The target is a DUF2795 domain-containing protein from Micromonosporaceae, possibly a single domain of it. Its binding site is a mostly helical surface, with hydrophobic side chains set among charged ones. The binder is a nanobody.

Target sequence: MRFSPHFLKYLHPEIFPAQRDTLISAAIKAGAPDEVLEKLGAVDSQEEFTLRRLAQALAETRLSESR

Starting nanobody: QVQLVETGGGLVQPGGSLRLSCTASGFISSAPSATWYRQAPGKQRELVAVIFSSRNSANYTDSVRGRFTISRDNTKNMVYLQMNSLKPEDTAVYYCNVGNSRSWGQGTQVTVSS

The predicted pose of the binder on its target:
């Protein structure tokens, strides 16, 4: 299985930091597929994510361990 | 270029219901994702709900989850927002959008007040 930060194609670094709903809106505007939008919907709605924190949060939901 | 018209707003008591409708016209090549936003006076426009283009799945801002339902009718290019258990904090102008359109309609006013 290949793991890559697929969401970076749709979320430019300059929008960070941002909360979940802002990230979803930006991803929709960039044409993100439903898979990406659904994963964004599952993160903490109240956290203000940096790019690194978002990548970590999405990785935690996809894999039980990763280094 | 897409043109958007929101209807169905009005004045309603707390606990009441409204159904908003969004008509999208102009060039729309396929059933894109559809989104409702709202803007209260003095606040930024915020996401309310999105329905994804290829499924029945949707996401909602926390304050409306369980009370609002987004839906669509692709044969008529219609998007709906069913709003139940309305609260005063839901008072805003509601806007729809489709796909990544940069066009906005005039919105429809929802006022929840006793």
């Amino acid at each position: 299985m290949r793991f890559s930060p697929h969401f970076l194609k749709y979320l430019h670094p300059e929008i960070f930091p941002a909360q979940r709903d802002t990230l979803i809106s930006a991803a929709i505007k960039a044409g993100a597929p439903d898979e990406v939008l659904e994963k964004l919907g599952a993160v903490d709605s109240q956290e203000e994510f940096t790019l690194r924190r978002l990548a970590q949060a999405l990785a935690e939901t996809r894999l039980s361990e990763s280094r | 270029q897409v043109q958007l018209v929101e209807t169905g707003g009005g004045l309603v008591q707390p606990g009441g219901s409204l159904r908003l409708s969004c008509t999208a016209s102009g060039f729309i090549s396929s059933a894109p994702s559809a989104t409702w936003y709202r803007q209260a006076p003095g606040k930024q426009r915020e996401l309310v709900a999105v329905i994804f283009s290829s499924r029945n799945s949707a996401n909602y801002t926390d304050s409306v989850r369980g009370r609002f339902t987004i839906s669509r009718d692709n044969t008529k290019n219609m998007v709906y927002l069913q709003m139940n258990s309305l609260k005063p904090e839901d008072t805003a102008v509601y806007y729809c959008n489709v796909g990544n359109s940069r066009s906005w309609g005039q919105g429809t006013q929802v006022t929840v007040s006793s």

Numbering is sequential along each chain, not by an antibody scheme. Every structure and binding effect described here is computed, not measured.

At the start, the nanobody's framework meets target Arg20, Asp21, Ile24, Ser25 and Ser45. Its CDR2 loop covers target Ile28, Asp34, Leu37 and Glu38, and CDR3 reaches target Lys29. All mutations are in the nanobody, and each variant is built on and compared with the running best, initially the starting design.

## Variant 1

What does Ser53→Glu do in CDR2, where the serine's backbone hydrogen-bonds to target Asp34?

Prediction: It ranks worse, with no reliable binding pose. A negative charge near Asp34 may be unwelcome while the rest of the loop stays as it is.

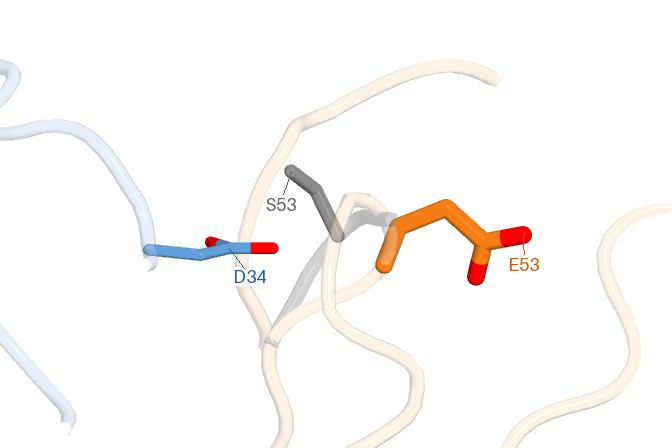
Ser53→Glu, overlaid on the earlier pose beside target Asp34, with the old side chain gray, the new one orange and the target blue. Dashes in these pictures mark polar contacts in a single prediction; the discussion ignores those that don't recur across predictions.

## Variant 2

Gly99 in CDR3 only grazes target Ile28. How does Gly99→Met fare?

Prediction: The mutation is predicted to be harmful, and the nanobody's placement becomes uncertain. Glycine takes little room and allows unusual backbone angles, either of which the loop may need.

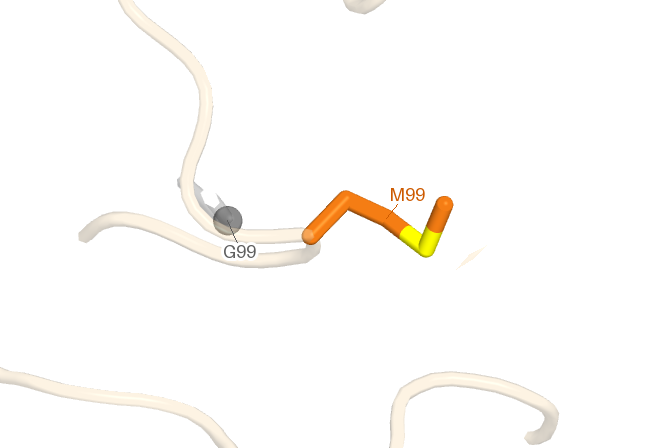
Gly99→Met, with no target residue near enough to draw.

## Variant 3

Nanobody Arg55 brushes target Glu38, Ser57 hydrogen-bonds to that glutamate, and Asn100 rests against target Lys29. What follows from Arg55→Lys + Ser57→Leu + Asn100→Arg?

Prediction: The predicted effect is negative, and no clear pose emerges. Leucine cannot make serine's hydrogen bond, and arginine brings a like charge toward Lys29. Either could contribute.

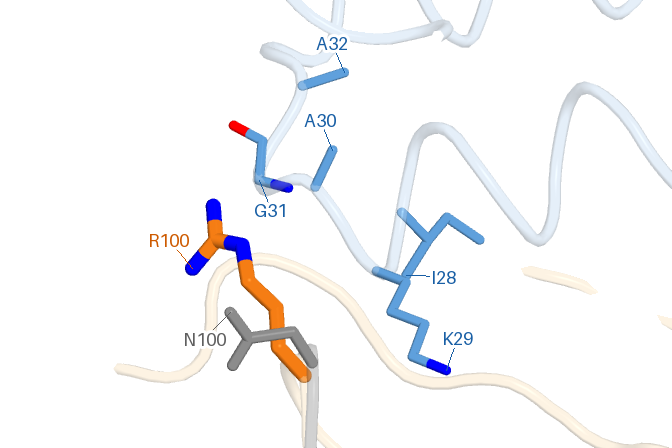
Asn100→Arg, overlaid on the earlier pose near target Ile28, Lys29 and Gly31.

## Variant 4

What about Asn59→Lys + Gly99→Asn? In CDR2, Asn59 lightly touches target Arg20, Ile24 and Gly41, while Gly99 skims target Ile28.

Prediction: This pair is expected to reduce affinity, and its binding geometry is unresolved. Lysine might repel Arg20, though losing the glycine could be enough.

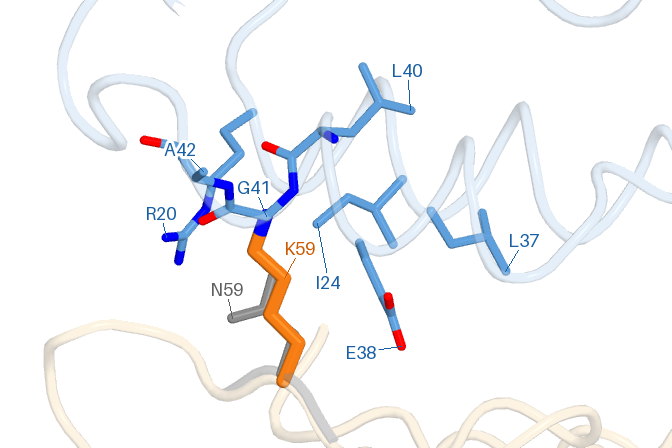
Asn59→Lys, overlaid on the earlier pose near target Arg20, Ile24 and Gly41.

## Variant 5

Phe52 in CDR2 lies across target Asp34, Leu37 and Glu38, and Gly99 sits at the edge of target Ile28. How does Phe52→Asn + Gly99→Val compare?

Prediction: It ranks worse and cannot be placed with confidence. Small, polar asparagine probably covers Leu37 poorly, but its effect cannot be separated from the valine's.

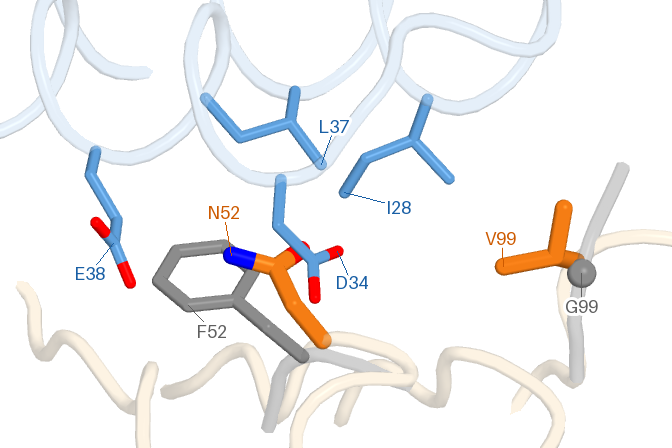
Phe52→Asn + Gly99→Val, overlaid on the earlier pose with target Ile28, Asp34, Leu37 and Glu38.

## Variant 6

What happens with Asn100→Phe, at the CDR3 position that leans on target Lys29?

Prediction: The change is predicted to be deleterious, leaving no dependable pose. A ring can pack along a lysine's carbon chain, but this spot may suit only a compact, polar residue.

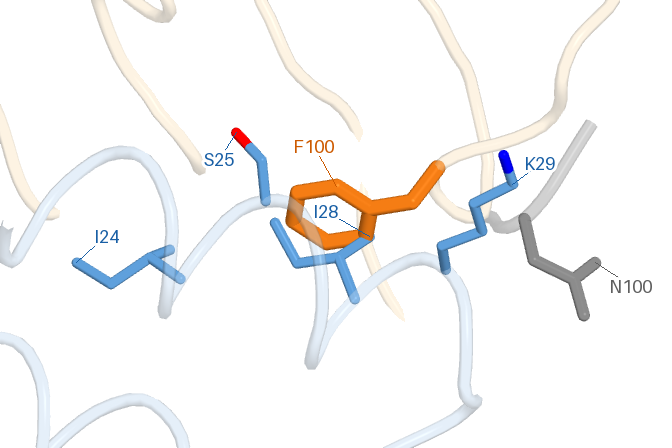
Asn100→Phe, overlaid on the earlier pose near target Ile28 and Lys29.

## Variant 7

How does Gly99→Thr affect the design, given the glycine's marginal contact with target Ile28?

Prediction: The variant ranks worse, with an uncertain pose. Threonine is smaller than methionine and polar, which suggests that the problem goes beyond long, greasy side chains.

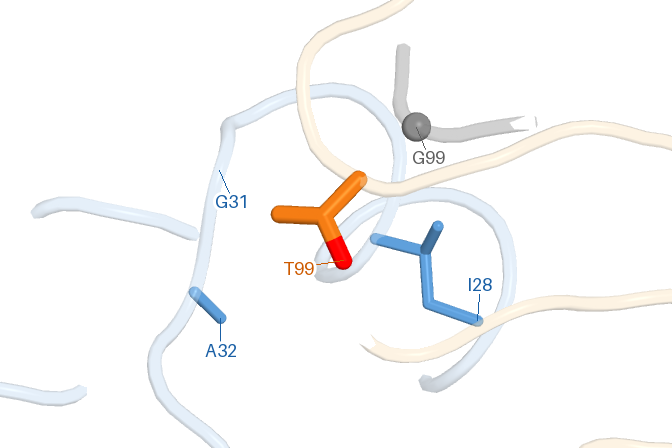
Gly99→Thr near target Ile28, Gly31 and Ala32.

## Variant 8

Gly99→Phe puts an aromatic ring where the nanobody just reaches target Ile28. What is the result?

Prediction: Its predicted effect is negative, again without a settled pose. Three quite different single replacements now agree, pointing to a need for glycine's size or flexibility.

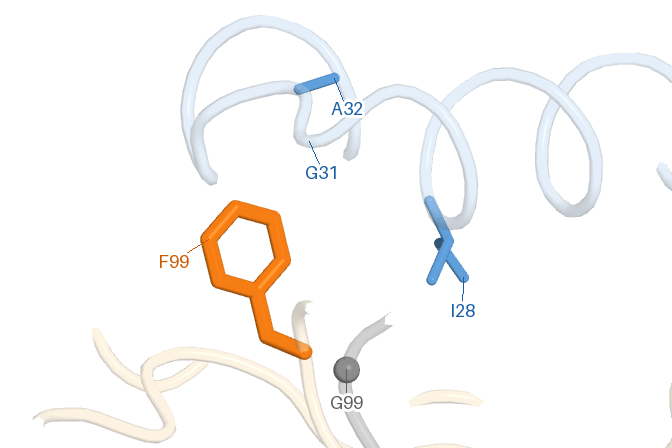
Gly99→Phe near target Ile28, Gly31 and Ala32.

## Variant 9

What does Arg55→Lys do alone, at a CDR2 position that brushes target Glu38?

Prediction: It is predicted to be neutral, so the starting design remains the running best. Lysine keeps the charge but makes no lasting target contact, and there was probably little to lose. The other two mutations become the likelier causes of variant 3's decline.

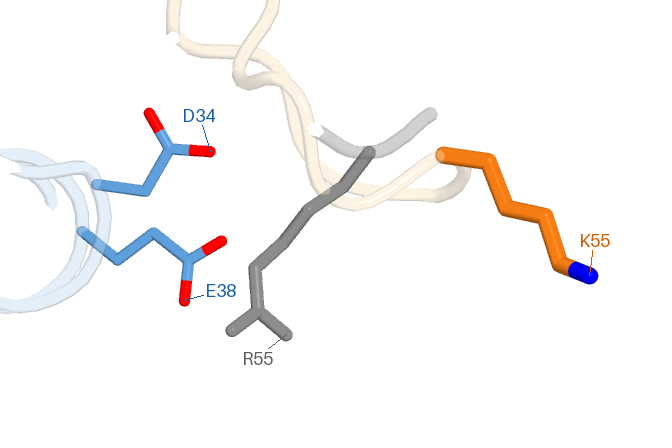
Arg55→Lys beside target Asp34 and Glu38.

## Variant 10

Nanobody Phe52 covers target Asp34, Leu37 and Glu38, Ser53 bonds to Asp34 through its backbone, and Gly99 grazes target Ile28. How does Phe52→Tyr + Ser53→Glu + Gly99→Phe fare?

Prediction: The combination is predicted to be harmful and yields no trustworthy pose. The mutations at 53 and 99 each ranked worse alone, so little can be inferred about tyrosine.

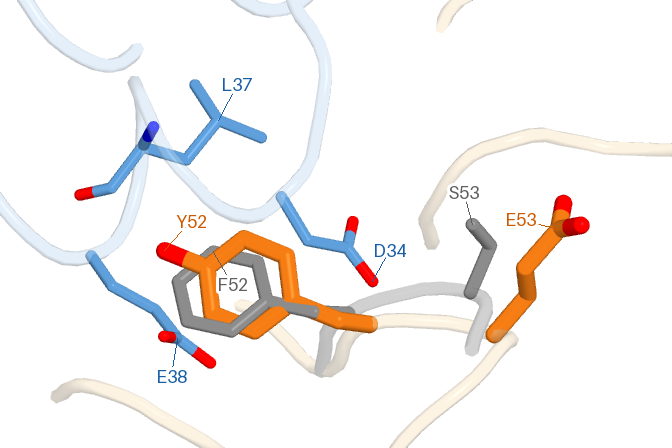
Phe52→Tyr + Ser53→Glu, overlaid on the earlier pose with target Asp34, Leu37 and Glu38.

## Variant 11

Arg102 in CDR3 has no persistent contact with the target. What comes of Arg102→Pro?

Prediction: It ranks better and becomes the running best. Proline makes no lasting contact either, so its contacts do not explain the gain. It may stiffen CDR3 in a useful shape. In this design's model, nanobody Arg55 and Asn59 also engage the target more closely.

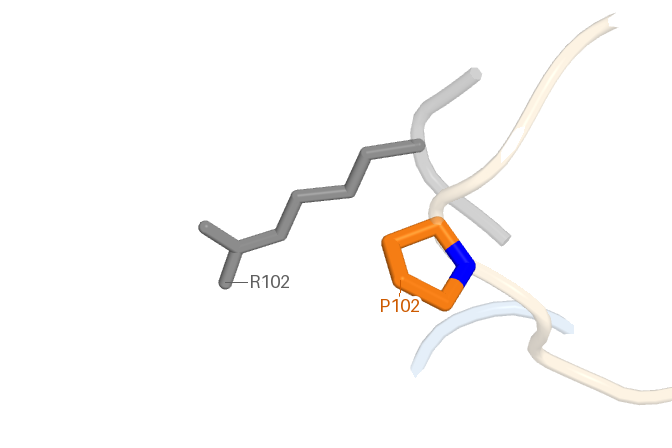
Arg102→Pro, with no target residue within drawing range.

## Variant 12

In CDR2, Val50 now skims target Ile24 and Ile28, Arg55 packs against target Glu38 and forms a salt bridge with it, and Ser57 hydrogen-bonds to Glu38. What is the effect of Val50→Leu + Arg55→Ser + Ser57→Asn?

Prediction: These mutations are expected to reduce affinity, and the pose becomes doubtful. Altering both partners of Glu38 may loosen the loop's hold, or leucine may crowd the isoleucines.

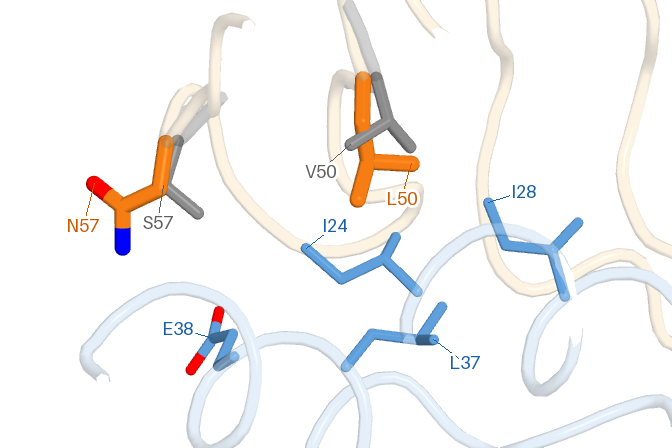
Val50→Leu + Ser57→Asn with target Ile24, Ile28, Leu37 and Glu38.

## Variant 13

Ser33 in CDR1 lightly touches target Asp34 and Leu37. Nanobody Asn59 hydrogen-bonds to target Arg20 and to the backbone of target Gly41, against which it also packs. How does Ser33→Asn + Asn59→Phe compare?

Prediction: The pair is predicted to be beneficial, and both mutations join the running best. Asn33 extends its light contacts to target Ile28 and Ala32, while Phe59 packs against Arg20, Ile24 and Gly41. Besides the old asparagine's hydrogen bonds, two in the framework disappear: Tyr60 to target Arg20, and Thr61 to target Asp21, which it now only packs against.

A helical glycine leaves a flat patch that suits a ring, so packing may outweigh the lost bonds. Neither mutation is tested alone, however.

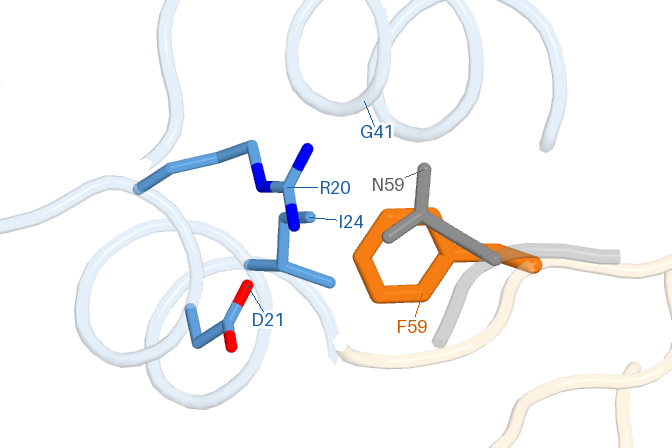
Asn59→Phe with target Arg20, Asp21, Ile24 and Gly41.

## Variant 14

What about Thr35→Val + Arg55→Val? Thr35 in CDR1 grazes target Ile28, while Arg55 lies against target Glu38 and pairs with its charge.

Prediction: This variant ranks far worse. Val35 does pack against Ile28, but Val55 only brushes target Asp34 and Glu38. Nanobody Asn100 trades packing on target Gly31 for a hydrogen bond to target Lys29's backbone, and Thr61 stops packing against target Asp21.

Valine at 55 may be too short to replace what arginine supplies, although losing the hydroxyl at 35 could also matter.

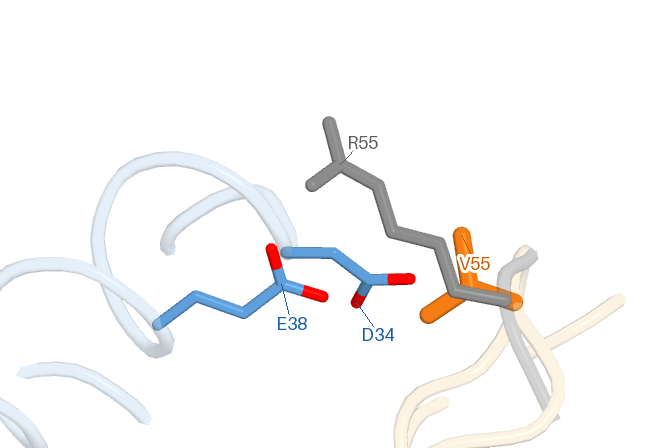
Arg55→Val beside target Asp34 and Glu38.

## Variant 15

Nanobody Phe52 rests on target Asp34, Leu37 and Glu38. Ser53 now bonds to Asp34 through both backbone and side chain, and Arg55 has its salt bridge to Glu38. What follows from Phe52→Ile + Ser53→Glu + Arg55→Phe?

Prediction: The trio is predicted to be helpful and becomes the running best. Ile52 keeps the same packing partners, Glu53 only grazes Asp34, and Phe55 spreads over target Asp34, Glu35 and Glu38. Nanobody Phe59 shifts from target Arg20 and Ile24 toward Glu38. Tyr60 and Thr61 regain their hydrogen bonds, while Ser54 loses its backbone bond to Asp34.

Broad packing along the carbon portions of the acidic side chains plausibly makes up for the salt bridge. Glu53, unfavorable alone in the starting design, may merely be tolerated in this altered loop. No single mutation can claim the gain.

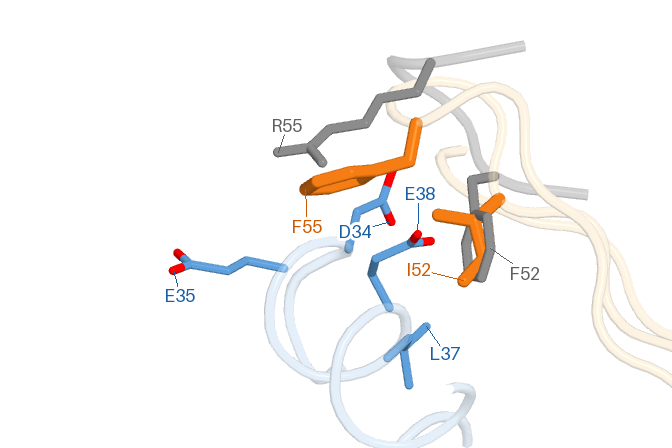
Phe52→Ile + Arg55→Phe with target Asp34, Glu35, Leu37 and Glu38.

## Variant 16

Pro32 in CDR1 brushes target Asp34, Gly99 skims target Ile28, and Asn100 packs against target Lys29 and Gly31. How does Pro32→Asn + Gly99→Pro + Asn100→Tyr fare?

Prediction: It ranks worse and is set aside. Nanobody Asn32 packs against Asp34 and Thr35 against Ile28, but neither Pro99 nor Tyr100 keeps a steady target contact. Losing CDR3's foothold probably outweighs the CDR1 gains, consistent with earlier results at 99 and 100.

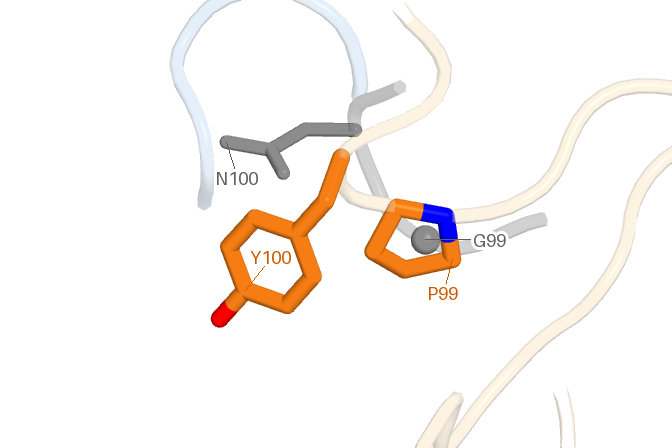
Gly99→Pro + Asn100→Tyr, with the old binder overlaid on the new pose and no target residue close enough to draw.

## The resulting design

The overall best is variant 15, carrying Ser33→Asn + Phe52→Ile + Ser53→Glu + Arg55→Phe + Asn59→Phe + Arg102→Pro. It ranks far better than the start, and its interface is predicted with confidence.

Final nanobody: QVQLVETGGGLVQPGGSLRLSCTASGFISSAPNATWYRQAPGKQRELVAVIIESFNSAFYTDSVRGRFTISRDNTKNMVYLQMNSLKPEDTAVYYCNVGNSPSWGQGTQVTVSS

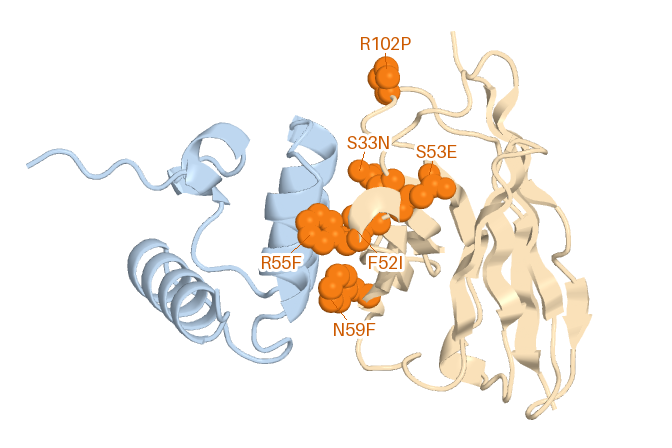
The final complex, with the target pale blue, the nanobody pale orange and the changed side chains as orange spheres.

## What does this target want from a binder?

The predictions favor nonpolar packing along the target helix from Asp34 to Gly41, supplied by nanobody Ile52, Phe55 and Phe59, although each arrived with other mutations. Small hydroxyl side chains complement them: nanobody Ser54 bonds to target Asp34, and Ser57 to target Glu38. Nanobody Asn33 adds packing against target Leu37.

The framework, never varied here, holds the other side. Its Leu47 packs against target Asp21 and Ile24, Tyr60's backbone bonds to Arg20, Thr61 to Asp21, and Asp62 to Ser45 and Gln46. Nanobody Arg65 remains close to the like-charged target Arg20, a possible liability.

In CDR3, the predictions favor glycine at 99, compact asparagine at 100 against target Lys29 and Gly31, and proline at 102 despite its lack of steady contact. They argue against any tested replacement of Gly99, bulky residues at 100, and glutamate at 53 in the original loop. Less firmly, because the evidence comes from combinations, they discourage asparagine at 52, short side chains at 55, lysine at 59 and replacing Ser57.